# Mutating an antibody Fv against a DUF6894 domain protein

The target is a DUF6894 domain-containing protein from Hyphomicrobiales, possibly a single domain of it. Every structure and outcome here is computed, and none is measured.

Target sequence: MPRYFLHIRDRDGFTEDAEGAEFEGLAQAVAAAIVGARDILAEQIEEGRPLDGDRIEICDEGGALVETVRFADIVEIKPSFRRY

Starting Fv: VH: EVQLVESGGGLVQPGGSLRLSCAASGFTSTRYYDHWVRQSPGKGLEWVARIDSSDGSTRYADSVKGRFTISADTSKNTAYLQMNSLRAEDTAIYYCSRELIKSPLGRVYWGQGTLVTVSS VL: DIQMTQSPILLSASVGDRVTITCRASQDIYKRLAWYQQRTNGSPRLLIYSADRLRSGVPSRFSGSRSGTDFTLTISSLQPEDIADYYCQQSRSTVYTFGAGTKVEIK

Folding the sequences together gives this model.
Amino acid sequence: MPRYFLHIRDRDGFTEDAEGAEFEGLAQAVAAAIVGARDILAEQIEEGRPLDGDRIEICDEGGALVETVRFADIVEIKPSFRRY
Amino acid sequence: EVQLVESGGGLVQPGGSLRLSCAASGFTSTRYYDHWVRQSPGKGLEWVARIDSSDGSTRYADSVKGRFTISADTSKNTAYLQMNSLRAEDTAIYYCSRELIKSPLGRVYWGQGTLVTVSS
Amino acid sequence: DIQMTQSPILLSASVGDRVTITCRASQDIYKRLAWYQQRTNGSPRLLIYSADRLRSGVPSRFSGSRSGTDFTLTISSLQPEDIADYYCQQSRSTVYTFGAGTKVEIK
Repeated sequence: MPRYFLHIRDRDGFTEDAEGAEFEGLAQAVAAAIVGARDILAEQIEEGRPLDGDRIEICDEGGALVETVRFADIVEIKPSFRRY
Repeated sequence: EVQLVESGGGLVQPGGSLRLSCAASGFTSTRYYDHWVRQSPGKGLEWVARIDSSDGSTRYADSVKGRFTISADTSKNTAYLQMNSLRAEDTAIYYCSRELIKSPLGRVYWGQGTLVTVSS
Repeated sequence: DIQMTQSPILLSASVGDRVTITCRASQDIYKRLAWYQQRTNGSPRLLIYSADRLRSGVPSRFSGSRSGTDFTLTISSLQPEDIADYYCQQSRSTVYTFGAGTKVEIK
């Protein structure tokens, strides 16, 4: 099974995933990154921390960036706003 | 390769003091909790303390508050547990554990443990 | 403090059996639950994090699930190398707590 590395990038820097994980393919790595992003967001909300441009950068074994999961894209807030 | 190595365990009398060290190597993340977790002979795991690498904040189990102090020297990539006023019930294998903060795959690493025996 | 009530304390089963271990949290912990394996004379080994996510390198016969405050570790087909103690651990609170542990042995 191919190995992918799910790094975190934010305003404070870069957090390397040195170990990586095996997935059936890129789609499964992306799905895992989305679940991981939701879990991190839930912690940040509970701790009162702001969203700060966080993203997961998915790299392959050669170090190539093959996909990005932006935290802002995981959360959709639809305000209940009316004109009248 | 990431690694955690505990040291400083040994035999000490009740009321005595001991300082444990946890040397980390191979880690590139700067955002983590370092934990101490202990296990008495034939017993389960008991969380003892943690320190946040980013702001130095600490948390303790009630059983050790006021007696144990967790600290870190991030320039040496080492965490410490200062244990004072030791009691027989503090006899255990002490593990250090590093938990990476903002890890989408839940990265937690463990050392091999160091034995502390508190006996007269 | 958040209490983790783990059961059973001792589990005897045959090779190939489906084995389940449960933990109940004293309050809502969301998915902040890990399962650890500890073999004799070994350090704890993370099996499952975030209630149901398998750590890389852990055999796929291990799985985790959550229903409210009830959490389950399942071994779909018990193997001889699975003889160990198993612990749940919550990380919802800044004061972490472990379950009391489950000893798994082969009949």

Numbering is sequential along each chain. Binder residues are labelled VH or VL, and all others belong to the target.

In the starting model, CDR-H3 rests VH Pro104 and VH Leu105 on a hydrophobic patch around Leu6, while VH Lys102 and VH Arg107 pair with nearby carboxylates. CDR-H1 reaches Asp10 and Glu16, and VL lies along the helix bearing Asp39, Glu43 and Glu46. Each variant is built on, and compared with, the best design so far, called the template.

## VH Asp29, Val104 and Phe105

Aspartate goes in place of VH Ser29, valine in place of VH Pro104 and phenylalanine in place of VH Leu105. The serine grazes Thr15, the proline packs against Leu6, Ile40 and Ile56, and the leucine touches Leu6.

This variant is predicted to be less able to bind. The phenylalanine reaches further, to Asp17, Ala21 and Phe23, but the valine trades Ile40 for Ile8 and the aspartate sits near acidic Glu16. Charge repulsion or the loss of proline's rigidity may outweigh the added packing.

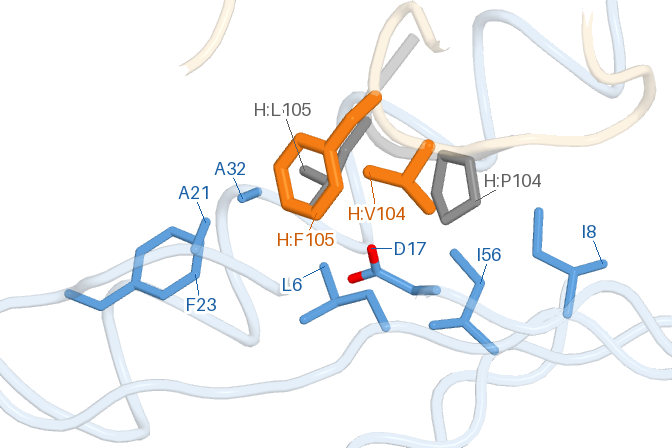
VH Pro104 to valine and VH Leu105 to phenylalanine near Leu6, Phe23 and Ile56, with old side chains gray, new ones orange and target residues blue. Each close-up shows one of several predicted models, with close polar atoms joined by dashes; the text counts only contacts that most of the models share.

## VH His102

Histidine goes in place of VH Lys102, which forms salt bridges with Asp10 and Asp54.

Modelled binding is looser than the template's. Histidine touches Ile8 and Ile40 and hydrogen-bonds to Gln44, but the salt bridges disappear. A shorter, mostly neutral side chain probably serves these aspartates poorly.

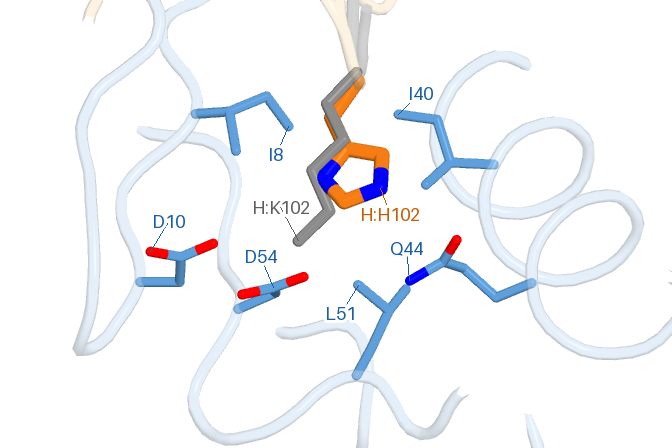
VH Lys102 to histidine, with Ile8, Asp10, Gln44 and Asp54.

## VH Ile109, VL Lys32 and VL Tyr56

Isoleucine goes in place of VH Tyr109, lysine in place of VL Arg32 and tyrosine in place of VL Ser56. The original residues hydrogen-bond to Glu19, contact Glu43 and Glu46, and touch Ala21, respectively.

The predicted result is a poorer binder. The lysine pairs with Glu43 and Glu47, and the new tyrosine adds Phe23 and the Glu22 backbone. The isoleucine makes no lasting contact, so the lost Glu19 bond is one possible cause.

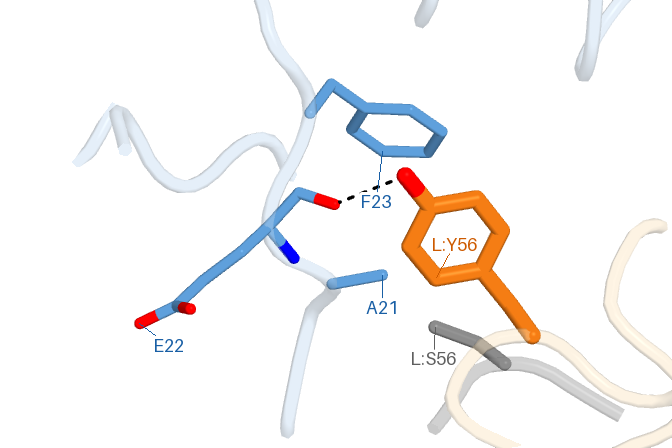
VL Ser56 to tyrosine beside Ala21, Glu22 and Phe23, with the old binder overlaid on the new pose.

## VH Pro28, Gly104 and Ala105

Proline goes in place of VH Thr28, which hydrogen-bonds to Glu16. Glycine in place of VH Pro104 and alanine in place of VH Leu105 alter the pair that covers Leu6.

The computed effect is to weaken binding greatly, and no reliable placement emerges. Smaller side chains plausibly leave the hydrophobic patch uncovered, although the new proline may contribute.

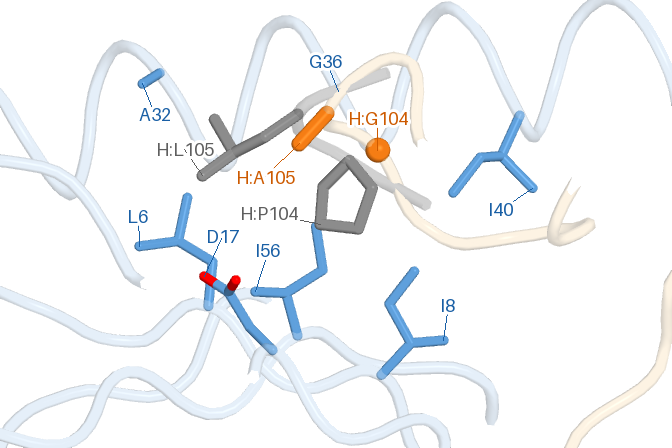
VH Pro104 to glycine and VH Leu105 to alanine, with Leu6, Ile40 and Ile56.

## VH Asn29, Asn102 and Gly107

Asparagine goes in place of both VH Ser29, near Thr15, and VH Lys102, paired with Asp10 and Asp54. Glycine goes in place of VH Arg107, which pairs with Asp17 and Glu19 and bonds to the Gly20 backbone.

This is a large predicted downgrade, again without a trustworthy pose. Stripping positive charge from CDR-H3 over an acidic surface is the likeliest explanation.

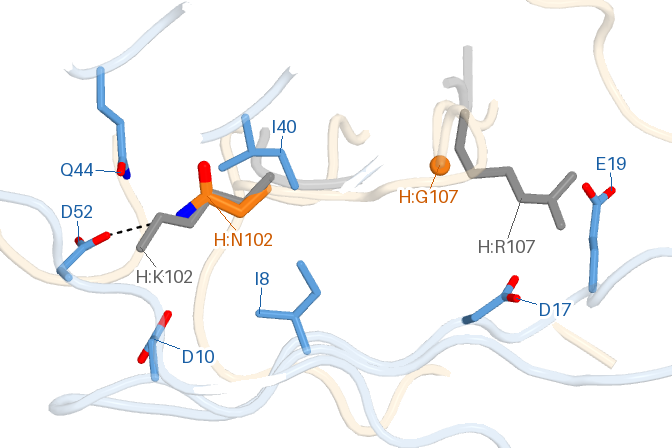
VH Lys102 to asparagine and VH Arg107 to glycine, with Asp10, Asp17 and Glu19.

## VL Thr95

Threonine goes in place of VL Val95, which has no persistent target contact.

The mutation is not expected to change binding appreciably. Threonine is similar in shape and also stays clear of the target. The template is kept.

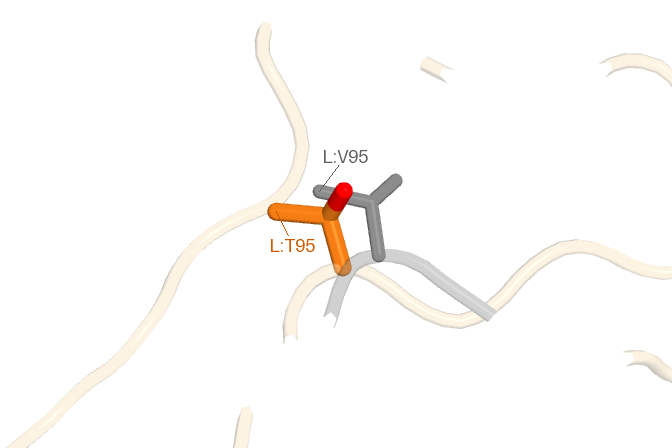
VL Val95 to threonine, with no target residue close enough to draw.

## VH Asn28, VH Arg102 and VL Thr56

Asparagine goes in place of VH Thr28, arginine in place of VH Lys102 and threonine in place of VL Ser56. The original residues contact Glu16, the Asp10 and Asp54 pair, and Ala21, respectively.

The variant is thought to be better able to bind, and becomes the template. The asparagine lies against Phe14 and Glu16, bonding backbone to backbone with the latter, while VH Thr30 gains bonds to the Phe14 backbone. The arginine keeps Asp10 and packs against Ile40, and the threonine stays on Ala21. A closer CDR-H1 fit or arginine's broader charged group could be responsible.

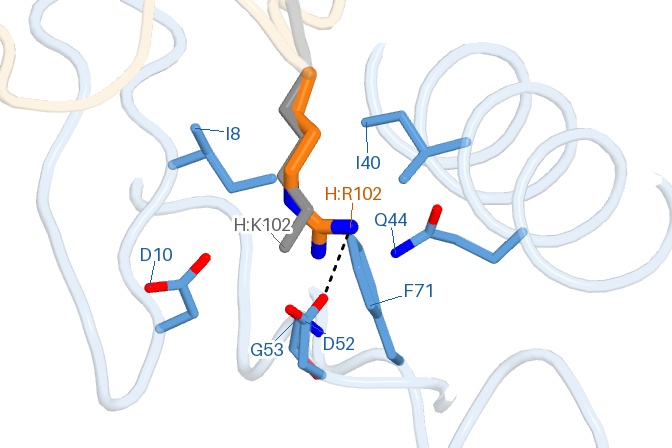
VH Lys102 to arginine, with Ile8, Asp10, Ile40 and Gln44.

## VL Arg30

Arginine goes in place of VL Tyr30, which lies against Ala42 and Glu46.

Modelled binding is tighter, and the mutation is carried forward. Arginine still packs against Glu46 and adds a salt bridge to it, so charge matching probably explains the gain. VH Arg102 also picks up a hydrogen bond to Gln44.

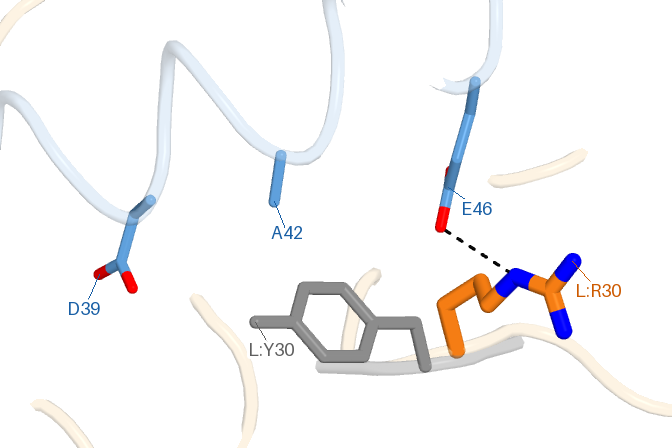
VL Tyr30 to arginine, with Asp39, Ala42 and Glu46.

## VH Asn29, Ser30 and Asn52

Asparagine goes in place of VH Ser29, now bonded to Thr15, and serine in place of VH Thr30, bonded to the Phe14 backbone. Asparagine also goes in place of VH Asp52, which has no regular contact.

The prediction is a better binder, and all three mutations enter the template. VH Asn29 takes over Phe14 from VH Asn28, VH Ser30 bonds to the Glu16 backbone, and VH Arg31 gains Gly13, Phe14 and Thr15. The loop appears to settle differently. VH Asn52 makes no contact, though removing a negative charge may help against this acidic target.

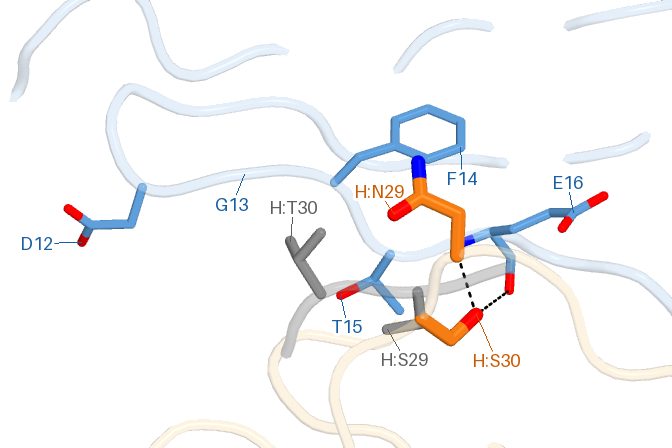
VH Ser29 to asparagine and VH Thr30 to serine, along Gly13 to Glu16.

## VH His102 in place of arginine

Histidine goes in place of VH Arg102. In this template the arginine pairs with Asp10 and Asp54, bonds to Gln44, and packs against Ile8 and the like-charged Arg49.

The computed effect is to weaken binding sharply. Histidine touches only Ile40, and VH Arg31 loses Phe14 and Thr15. This single mutation supports the need for a long, positive side chain here.

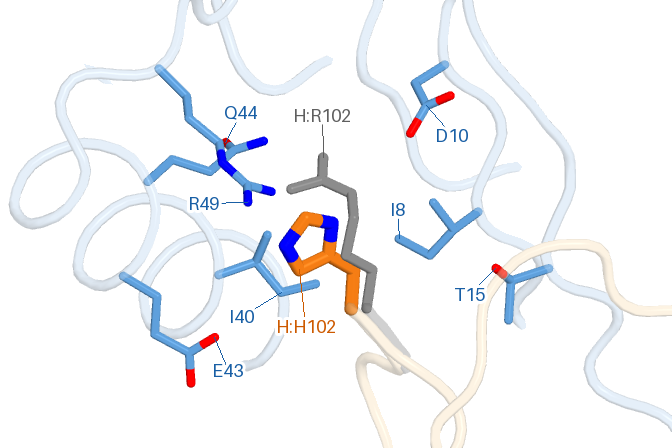
VH Arg102 to histidine, with Asp10, Ile40, Gln44 and Arg49.

## VH Ile29, His31 and Asn102

Isoleucine goes in place of VH Asn29, which touches Phe14. Histidine in place of VH Arg31 and asparagine in place of VH Arg102 change the residues paired with Asp10.

This is a steep downgrade in predicted binding. The isoleucine moves to Thr15, the asparagine touches only Ile40, and the histidine offers Asp10 just a hydrogen bond. The lost salt bridges probably matter most.

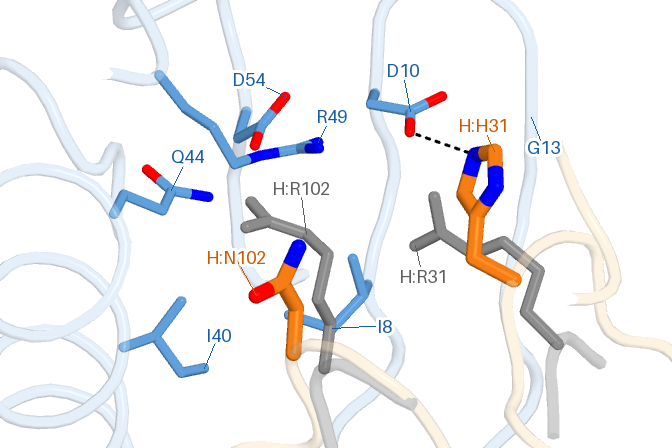
VH Arg102 to asparagine and VH Arg31 to histidine, with Asp10, Ile40 and Asp54.

## VH Thr103, VL Ala30 and VL Ala50

Threonine goes in place of VH Ser103, which brushes Thr15 and Ile40. Alanine goes in place of both VL Arg30, paired with Glu46, and VL Ser50, marginally near Asp39.

The mutations are expected to hurt binding. VH Thr103 and VL Ala50 remain marginal, while VL Ala30 loses Glu46, the most evident cost. CDR-H3 also gives up contacts with Thr15.

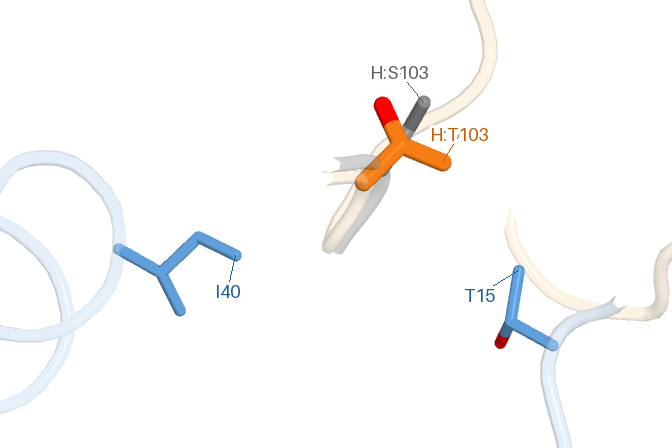
VH Ser103 to threonine, with Thr15 and Ile40.

## VH Trp26

Tryptophan goes in place of VH Gly26, which only skims Ala18.

The variant is thought to be about as able to bind, so the template stands. The large ring finds no stable contact, suggesting that this position lies outside the working interface.

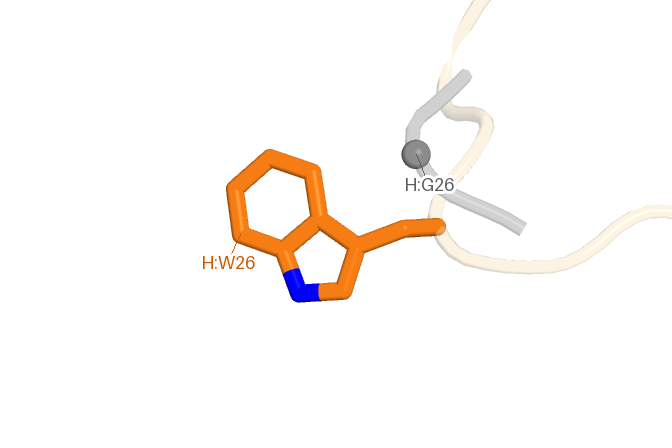
VH Gly26 to tryptophan, with no target residue within drawing range.

## VH Thr28, Ser29 and Thr30

Threonine in place of VH Asn28, serine in place of VH Asn29 and threonine in place of VH Ser30 restore the original CDR-H1. The outgoing residues graze Glu16, pack against Phe14 and bond to the Glu16 backbone, respectively.

Modelled binding is looser. VH Thr28 regains its Glu16 bond, but the other two make only glancing contact. The template's loop seems to fit this stretch better as a unit.

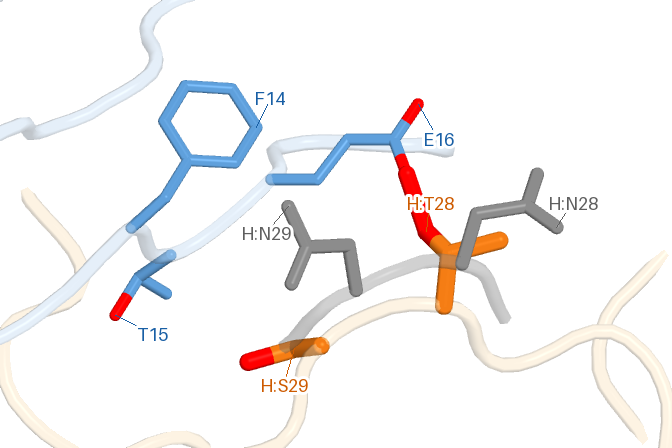
VH Asn29 to serine and VH Asn28 to threonine, with Phe14, Thr15 and Glu16.

## VH Gln103

Glutamine goes in place of VH Ser103, in light contact with Thr15 and Ile40.

The predicted result is a poorer binder. Glutamine bonds to the Glu16 backbone, but VH Leu100 leaves Thr15, and VH Arg31 leaves Gly13 and Phe14 while gaining Asp12. The longer side chain may displace its neighbours.

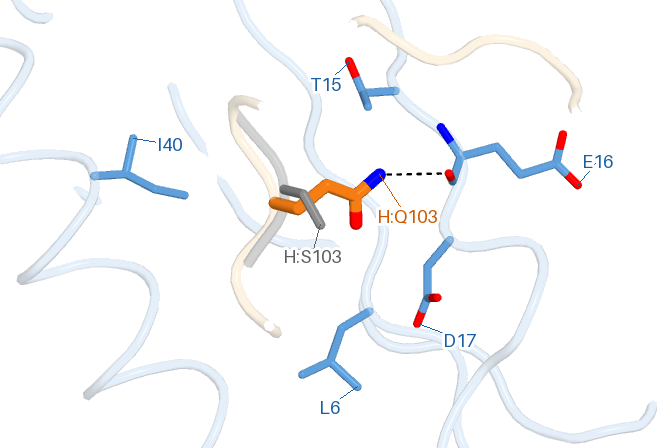
VH Ser103 to glutamine, with Thr15, Glu16 and Ile40.

## VH His102, VH His107 and VL Ile53

Histidine goes in place of both VH Arg102, paired with Asp10 and Asp54, and VH Arg107, paired with Asp17 and Glu19. Isoleucine goes in place of VL Arg53, which now pairs with Asp39 and touches Val35.

The computed effect is to weaken binding greatly. Some packing survives, and VH His107 hydrogen-bonds to Asp17, but none of the replacements forms a salt bridge. VH His102 alone is already very costly, so the others' share is unclear.

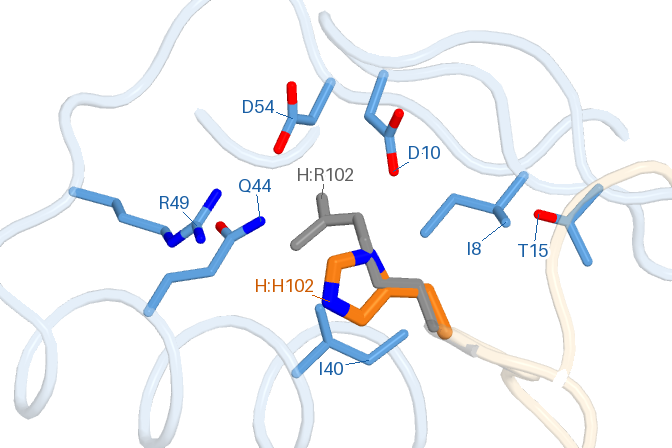
VH Arg102 to histidine, with Ile8, Asp10, Ile40 and Asp54.

## VH Asp101, VH Phe109 and VL Phe30

Aspartate goes in place of VH Ile101, whose backbone bonds to Thr15. Phenylalanine goes in place of both VH Tyr109, bonded to Glu19, and VL Arg30, paired with Glu46.

This is a major predicted downgrade. The aspartate pairs with Arg49, but the rings only pack against their glutamates, and VH Arg31 loses its hold on Gly13 to Thr15. The new salt bridge apparently cannot offset the lost polar contacts and added negative charge.

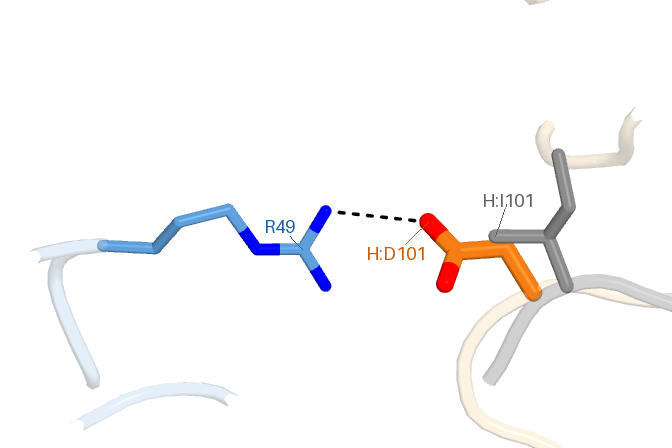
VH Ile101 to aspartate, with Arg49.

## VH Thr28, Thr30 and Lys102

Threonine goes in place of both VH Asn28 and VH Ser30, which lie by Glu16. Lysine goes in place of VH Arg102, the partner of Asp10, Asp54 and Gln44.

These mutations are expected to hurt binding. Lysine keeps those partners and VH Thr28 bonds to Glu16, but VH Thr30 makes no stable contact, and packing elsewhere on Phe14, Thr15 and Ile40 slips. The loss may come from loop fit as much as from the lysine.

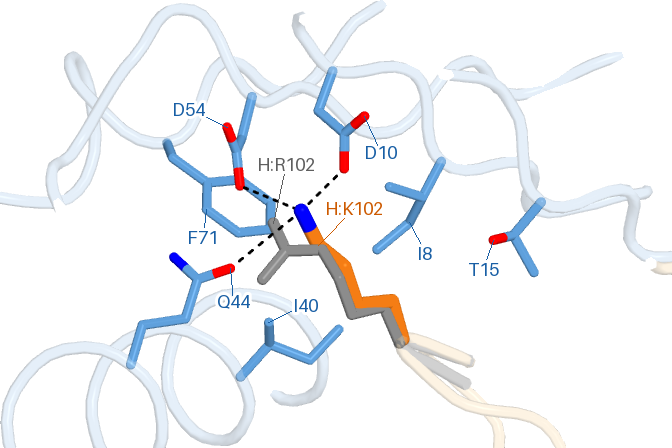
VH Arg102 to lysine, with Asp10, Gln44 and Asp54.

## The final design

The best design carries VH Asn28, Asn29, Ser30, Asn52 and Arg102, together with VL Arg30 and Thr56. It is predicted to bind far better than the starting Fv, and its interface is modelled with confidence.

Final Fv: VH: EVQLVESGGGLVQPGGSLRLSCAASGFNNSRYYDHWVRQSPGKGLEWVARINSSDGSTRYADSVKGRFTISADTSKNTAYLQMNSLRAEDTAIYYCSRELIRSPLGRVYWGQGTLVTVSS VL: DIQMTQSPILLSASVGDRVTITCRASQDIRKRLAWYQQRTNGSPRLLIYSADRLRTGVPSRFSGSRSGTDFTLTISSLQPEDIADYYCQQSRSTVYTFGAGTKVEIK

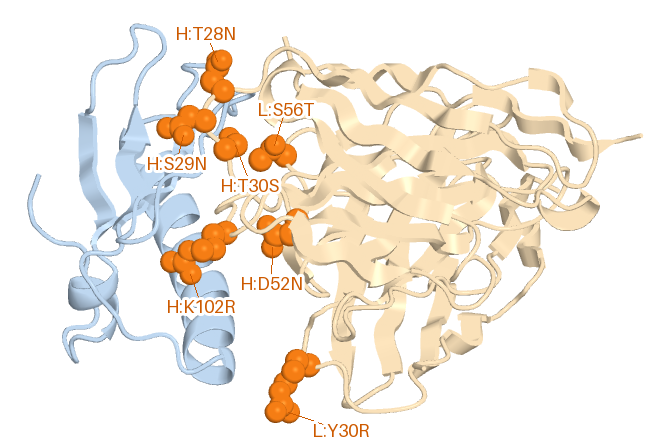
The whole final complex, with the target pale blue, the binder pale orange and side chains that differ from the start as orange spheres.

## What the target wants

The predictions favor long, positive side chains around a hydrophobic core. The clearest cases are arginine at VH 102, facing Asp10 and Asp54, and at VL 30, facing Glu46. VH Arg31 also pairs with Asp10, VH Arg107 with Asp17 and Glu19, and VL Arg55 with Glu19. VL Arg32, Arg53 and Arg92 engage the acidic helix. The roles of these other arginines rest on contacts or combined mutations.

The models also favor keeping VH Pro104 and Leu105 over the Leu6 patch, a hydrogen-bonding tyrosine at VH 109 by Glu19, and compact polar residues at VH 28 to 30 along Phe14 to Glu16. They disfavor histidine at VH 102 and glutamine at VH 103. Combinations that remove positive charge, add aspartate or shrink the hydrophobic tip also fare poorly, even when they create new contacts. The mutations tried at VH 26 and VL 95 make little predicted difference.